# Mutating a minibinder against gamma-glutamylcyclotransferase

The target is a gamma-glutamylcyclotransferase from Lachnospiraceae.

Target sequence: MNDFWKGLKLVRPEDSEVYCAAYGSNLDEARMKKRCPSAEVFGTSVIGGYRLLFKQSMTGAYATIEQDANCCVPVVIYRITAEDELKLDRFEGYPKYYYKRDFLLPVWGLNGRKKKLRRNCIAYILHEYRMLGEPSEEYFDLLDRGYERWSFEKDVLVKALEDSIGREAADLWLAEFYGEEDEHE

Starting binder: SRRRRWLRWLERRRRAAEAAENEDAFASDSDWEDEDGDGPPTAEEIRLYRRAHGLDPYRPGDRRLLR

Modelled complex:
């Protein structure tokens, strides 16, 4: 009896572990928890050989990543269930708008930046044929707050905007976004 | 506020640049634990982590530090 059921015991979707690398709105822990109720912060990492960009989707321009040998993208690693991955698939519009890619990443812990483990992590990526676009101020603010929360290098966001809308437009956009001038004339 | 986050970022970069000039020891490397047997992060992975997490303040072509 017990040996029979052990031989038939499969990992159930809600019991299996999935690691998700977040670089967009899911840097906001509350948003991630709403989409994936089982989500737990596992650590942080970096995806090397990729750059952050903003590309047009159905409802606006959103963060994505694309190969670039000279760049890297900081990420939060969430541990979720396979059931929550299905919810994310639906929420992201996989496979129509986003596809998934696996990254084998070293994961740093939050307690004094101790190194922990290496995990296979999925990330959702907009199909590369999508046009570059300008994010809304509200969306960019989510990322900016996330970068502050996780102590990520904000120049990644700045460069992503420059690469997505051009340097001149990005300079004006960022001046307005951060935009209080407290300079003596 | 957005402006305060921007100013804090500039200050963190300034402090990191001062720390790099003092050649601070590489933090926490001795505490690595590899529960899965895949080995510790490579030197390149550590370098990318530092860059992506604001621990590498000196980068060629960073125009914001020059303004």
């Amino acid at each position: 009896m017990n040996d029979f059921w052990k031989g038939l015991k499969l990992v159930r979707p809600e019991d299996s572990e999935v690691y998700c690398a977040a670089y967009g709105s899911n840097l906001d822990e509350a948003r991630m928890k709403k989409r994936c109720p089982s989500a737990e912060v596992f650590g942080t990492s970096v995806i090397g050989g990729y750059r952050l960009l903003f590309k047009q989707s159905m409802t606006g321009a959103y963060a994505t990543i694309e190969q670039d040998a000279n760049c890297c993208v900081p990420v939060v690693i969430y541990r979720i269930t396979a059931e929550d991955e299905l919810k994310l698939d639906r929420f992201e519009g996989y496979p129509k708008y986003y596809y998934k890619r696996d990254f084998l990443l070293p994961v740093w812990g939050l307690n004094g930046r101790k190194k922990k483990l290496r995990r296979n992590c999925i990330a959702y990526i907009l199909h590369e044929y999508r046009m570059l676009g300008e994010p809304s101020e509200e969306y960019f603010d989510l990322l900016d707050r996330g970068y502050e929360r996780w102590s990520f290098e904000k120049d990644v966001l700045v460069k992503a905007l420059e690469d997505s809308i051009g340097r001149e437009a990005a300079d004006l956009w960022l001046a307005e976004f951060y935009g209080e001038e407290d300079e003596h004339e | 506020s957005r402006r305060r986050r921007w100013l804090r970022w500039l200050e963190r970069r300034r402090r990191a640049a001062e720390a790099a000039e003092n050649e601070d020891a590489f933090a926490s490397d001795s505490d690595w634990e590899d529960e899965d047997g895949d080995g510790p992060p490579t030197a390149e992975e550590i370098r990318l982590y530092r860059r992506a997490h604001g621990l590498d303040p000196y980068r060629p072509g960073d125009r914001r530090l020059l303004r």

Nothing here is measured: all structures and outcomes are computer predictions.

## 1. R2Y and D38Q

In the binder's first helix, Arg2 forms salt bridges with target Glu137 and Asp141 and rests against Phe177 and Tyr178. The binder's loop residue Asp38 touches target Arg118.

Predicted binding is far weaker, with no reliable placement of the binder. Losing Arg2's charge is a plausible cause, though D38Q may contribute.

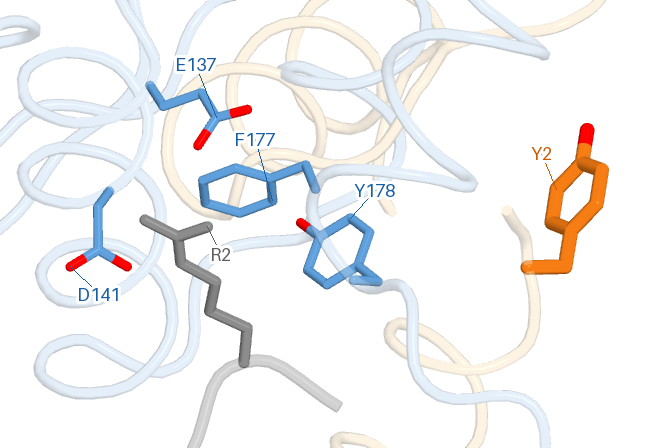
R2Y overlaid on the earlier pose, with the old side chain gray, the new one orange, and target Glu137, Asp141, Phe177 and Tyr178 blue. In every panel, a dashed line is a polar contact in that particular model; a bond that most other predictions lack is treated as absent in the text.

## 2. E35K and D38S

Binder loop residues Glu35 and Asp38 lie against target Leu117 and Arg118, respectively.

The mutations are predicted to be harmless, but the starting design remains the template. Lys35 still touches target Leu117 despite the nearby positive Arg119, while Ser38 only grazes Arg118. New contacts from binder Trp32 and Tyr49 may compensate.

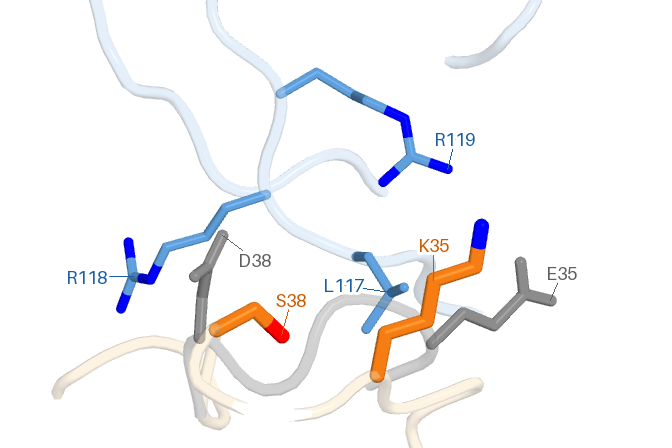
E35K and D38S beside target Leu117, Arg118 and Arg119.

## 3. R2T and A52Q

Threonine replaces the binder's salt-bridging Arg2. Ala52, in its third helix, sits against target Val46 and Pro74 and shares a backbone hydrogen bond with Glu153.

This candidate ranks far worse and finds no convincing pose. Threonine cannot pair charges, and glutamine may crowd alanine's site; either could be responsible.

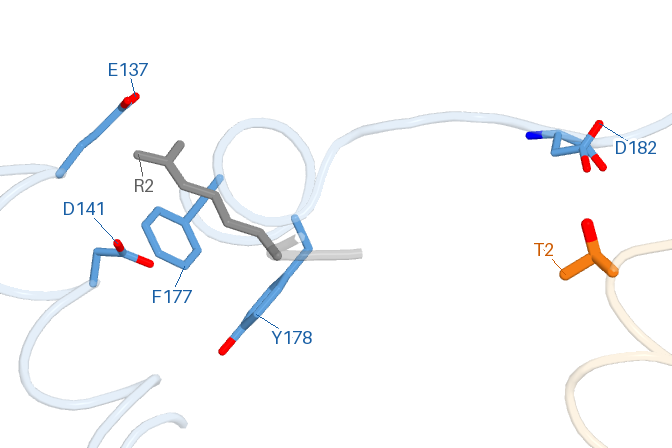
R2T overlaid on the earlier pose, near target Glu137, Asp141, Phe177 and Tyr178.

## 4. Y58L and L65F

Neither Tyr58 nor Leu65, in the binder's tail, touches the target consistently.

The pair is predicted to boost binding greatly and joins the template. Leu58 makes no steady contact, and Phe65 merely brushes target Asp155. Binder Leu48 gains contact with target Gly48, and binder His53 with target Ser151, while binder Arg59 loses its salt bridge. These changes do not readily explain so large a gain.

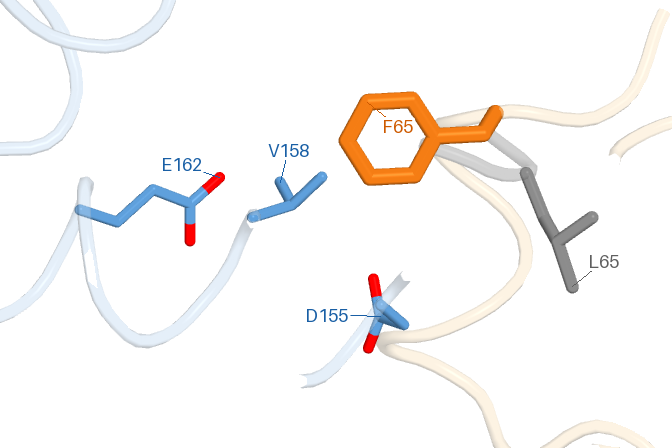
L65F near target Asp155, Val158 and Glu162, with the old binder overlaid on the new pose.

## 5. S30E and E33N

In the binder's central loop, Ser30 has no regular partner, whereas Glu33 touches target Lys114 and pairs its backbone with Arg113 and Lys115.

The predicted effect is negative. Glu30 finds no partner, and Asn33 only skims target Lys116, so the lost backbone pairing may matter.

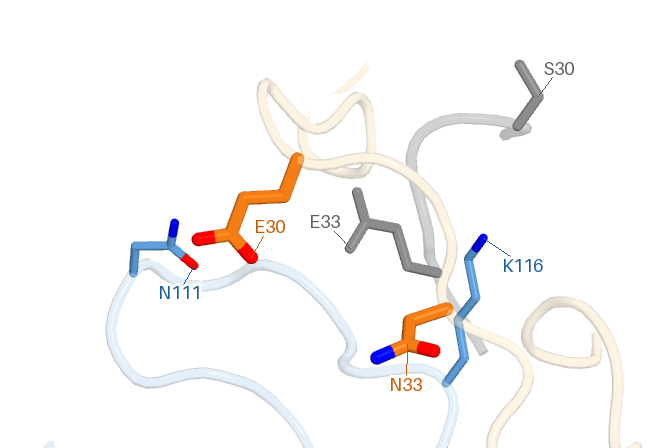
S30E and E33N with target Asn111 and Lys116, the old binder overlaid on the new pose.

## 6. R2L and R64Q

In this template, binder Arg2 pairs with target Glu137, Asp141 and Glu183, and the tail's Arg64 with target Asp155 and Glu162.

The mutations are predicted to diminish binding sharply. The binder shifts, Leu2 retains only target Phe177, and Gln64 disengages. Neutral side chains probably cannot hold these acidic patches.

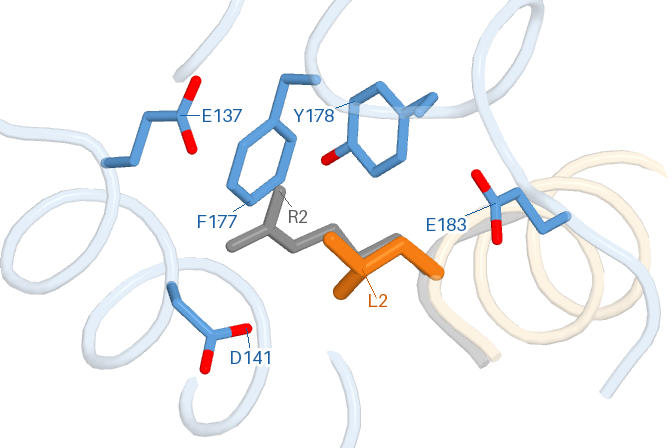
R2L beside target Glu137, Asp141, Phe177, Tyr178 and Glu183.

## 7. W6F and R63Y

Trp6, in the binder's first helix, leans on target Val158 and Tyr178. The tail's Arg63 has no lasting contact.

Predicted binding is stronger, making this the new template. Phe6 meets target Lys154 and Tyr178. Tyr63 lies across target Lys154, Asp155 and Val158, hydrogen-bonding to Glu153 and the Asp155 backbone. A ring with a hydroxyl seems to suit this partly polar surface, although neither mutation is tested alone.

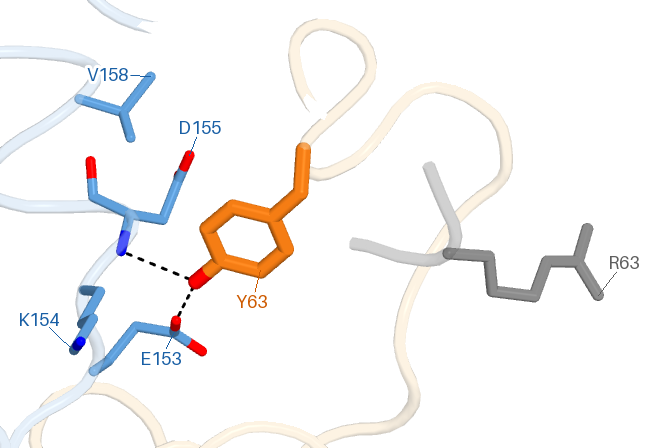
R63Y with target Glu153, Lys154, Asp155 and Val158, the old binder overlaid on the new pose.

## 8. A25Y and F65M

Ala25, in the binder's second helix, grazes target Arg113. Binder Phe65 now nestles against target Val158, Leu174 and Tyr178.

The candidate ranks about the same, so the template stays. Tyr25 rests on target Arg113, while Met65 keeps Val158 and Leu174 but loses Tyr178. The gain and loss may cancel.

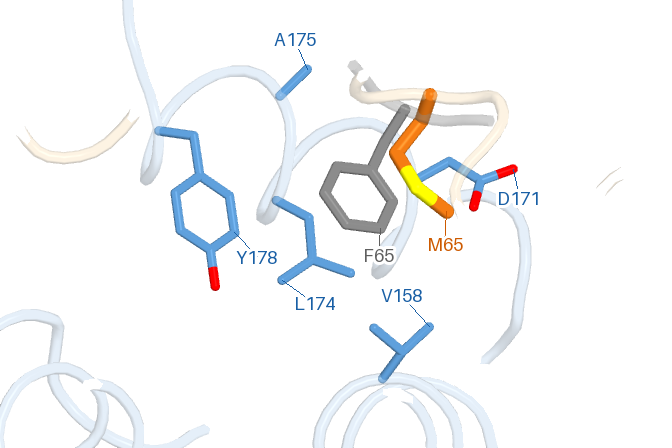
F65M among target Val158, Asp171, Leu174, Ala175 and Tyr178.

## 9. G54S and F65M

Binder Gly54, just past the third helix, lightly touches target Glu153. Methionine again replaces binder Phe65 on its hydrophobic patch.

This combination is predicted to be harmful, even though Ser54 hydrogen-bonds to the backbone of target Ser151, Phe152 and Glu153. Met65 behaves as before. Perhaps the loop needs glycine's flexibility, or A25Y masks a cost of F65M in candidate 8.

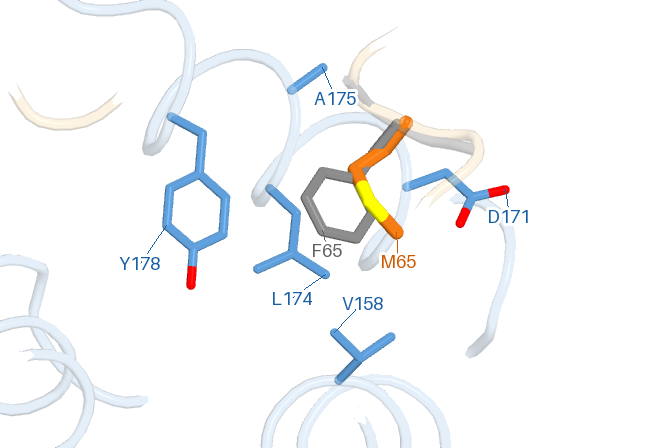
F65M facing target Val158, Leu174 and Tyr178.

## 10. R51M and A52L

In the binder's third helix, Arg51 hydrogen-bonds to the backbone of target Asn70 and touches Cys71 and Cys72. Its neighbor Ala52 fits against target Val46 and Pro74.

Predicted binding is much weaker. Met51 keeps only target Cys72. Leu52 reaches further, including target Thr44, Trp108 and Phe152, but loses the backbone bond to Glu153. Extra bulk may prevent the close approach that bond requires.

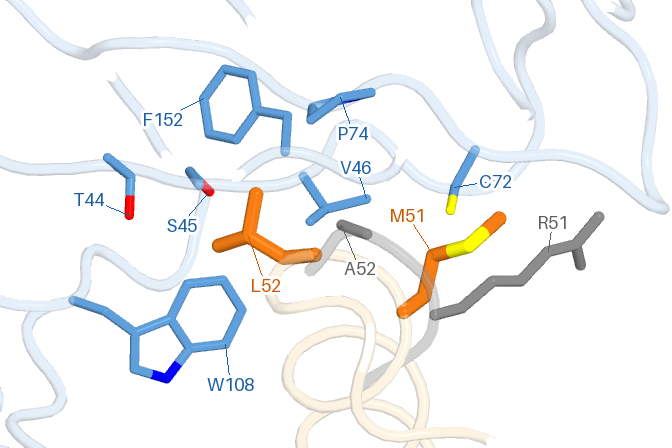
R51M and A52L with target Thr44, Val46, Cys72, Pro74, Trp108 and Phe152.

## 11. D38N and F65L

Binder Asp38 now forms salt bridges with target Lys115 and Arg118, plus hydrogen bonds with the latter. Binder Phe65 covers target Val158, Leu174 and Tyr178.

The predicted effect is strongly negative. The binder repositions, Asn38 lets go, and Leu65 moves to target Tyr94 and Pro95. Losing both charge and aromatic packing may loosen the hold. Candidate 2 tolerates replacing Asp38, but its template lacks these salt bridges.

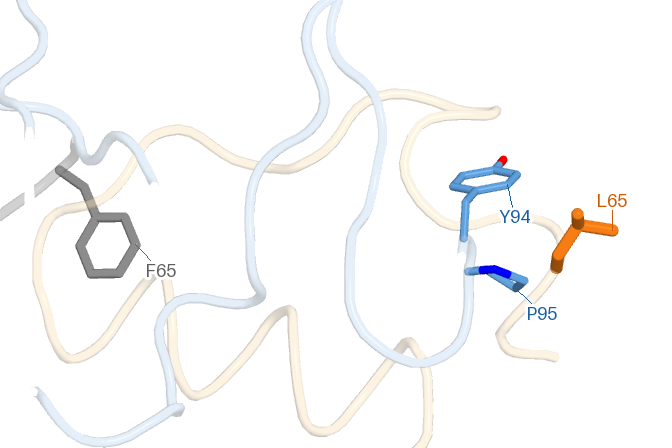
F65L near target Tyr94 and Pro95, with the old binder overlaid on the new pose.

## 12. S1R and R13K

The binder's terminal Ser1 brushes target Asp182, and Arg13, in its first helix, forms a salt bridge with target Glu153.

This candidate ranks far worse. Arg1 touches target Glu181, Lys13 preserves the bridge, and binder Tyr63 loses target Lys154. The contacts leave the size of the drop unexplained.

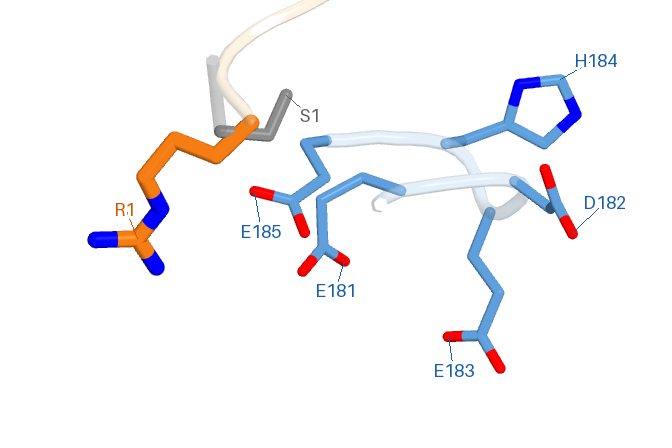
S1R beside target Glu181 through Glu185.

## 13. R2V and R12Y

In the binder's first helix, Arg2 bridges target Glu137 and Asp141, while Arg12 hardly reaches target Glu148.

The mutations are predicted to be very harmful, and no dependable pose emerges. Every candidate replacing Arg2 suffers heavily, suggesting that its charge and reach matter, though a second mutation is always present.

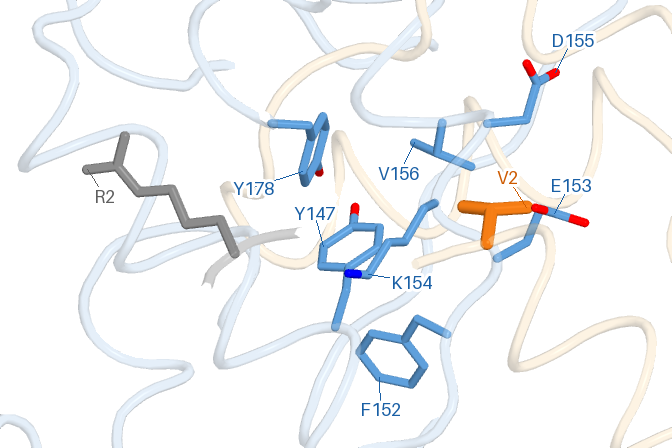
R2V overlaid on the earlier pose, with target Tyr147, Phe152 through Val156, and Tyr178.

## 14. R13W and L66E

Binder Arg13 pairs with target Glu153, and the tail's Leu66 skims target Tyr178.

Predicted binding is far weaker, and the binder's placement becomes uncertain. Tryptophan cannot keep the salt bridge, and the acidic target surface may repel Glu66.

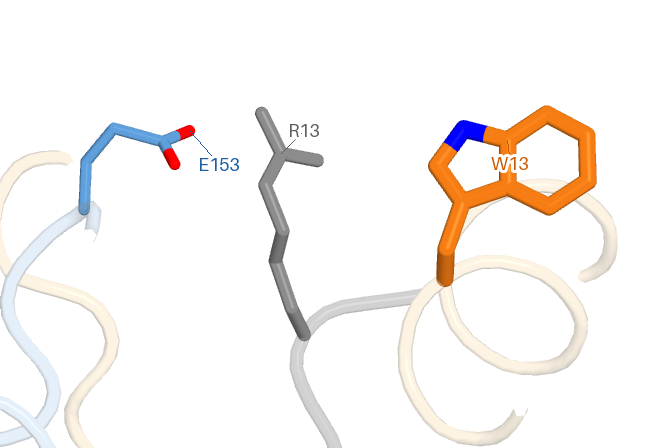
R13W overlaid on the earlier pose, beside target Glu153.

## 15. A20W and L55Y

Ala20, in the binder's first helix, and Leu55, in its tail, both lightly touch target Arg113.

The pair is predicted to diminish binding. Neither new ring settles on the target, and binder Trp9 loses contact with target Glu148 and the Phe152 backbone. The added bulk may disturb the first helix.

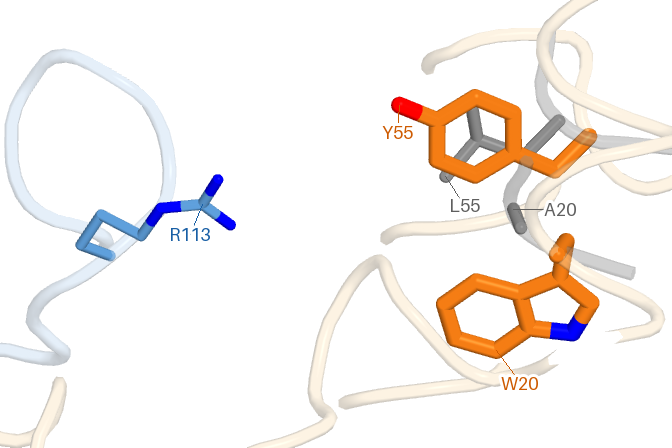
A20W and L55Y with target Arg113.

## What the predictions favor

Candidate 7 is the best design, carrying W6F, Y58L, R63Y and L65F. Its predicted binding is far stronger than the starting design's, and its interface is confidently modelled.

Final binder: SRRRRFLRWLERRRRAAEAAENEDAFASDSDWEDEDGDGPPTAEEIRLYRRAHGLDPLRPGDYRFLR

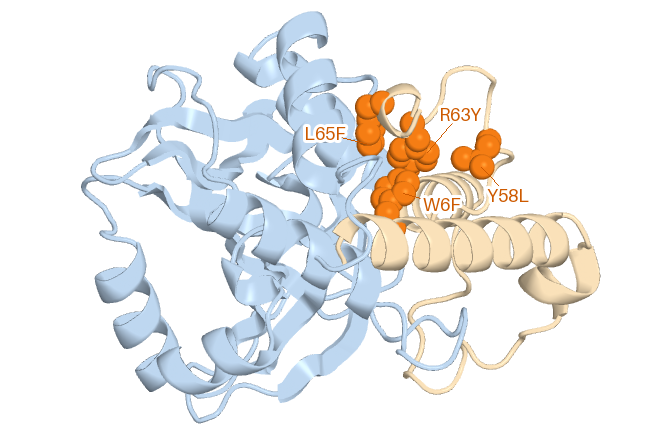
The final complex, with the target pale blue, the binder pale orange and mutated side chains as orange spheres.

Because mutations come in pairs, individual preferences are inferences. In the binder's first helix, the predictions favor Arg2, Arg5 and Arg13 facing target carboxylates, with aromatic Phe6 and Trp9 against target Lys154. In the central loop, they favor a negative Asp38 beside target Lys115 and Arg118.

The third helix appears to need close packing, with hydrophobic Leu48 and small Ala52 against target Val46, and Arg51 reaching the target backbone. The tail does best with aromatics: Tyr63 by target Glu153 and Asp155, and Phe65 on target Val158, Leu174 and Tyr178.

The predictions disfavor neutralizing the binder's salt-bridging residues, enlarging Ala52, or adding rings at positions 20 and 55 together. Extra contacts alone do not ensure stronger predicted binding.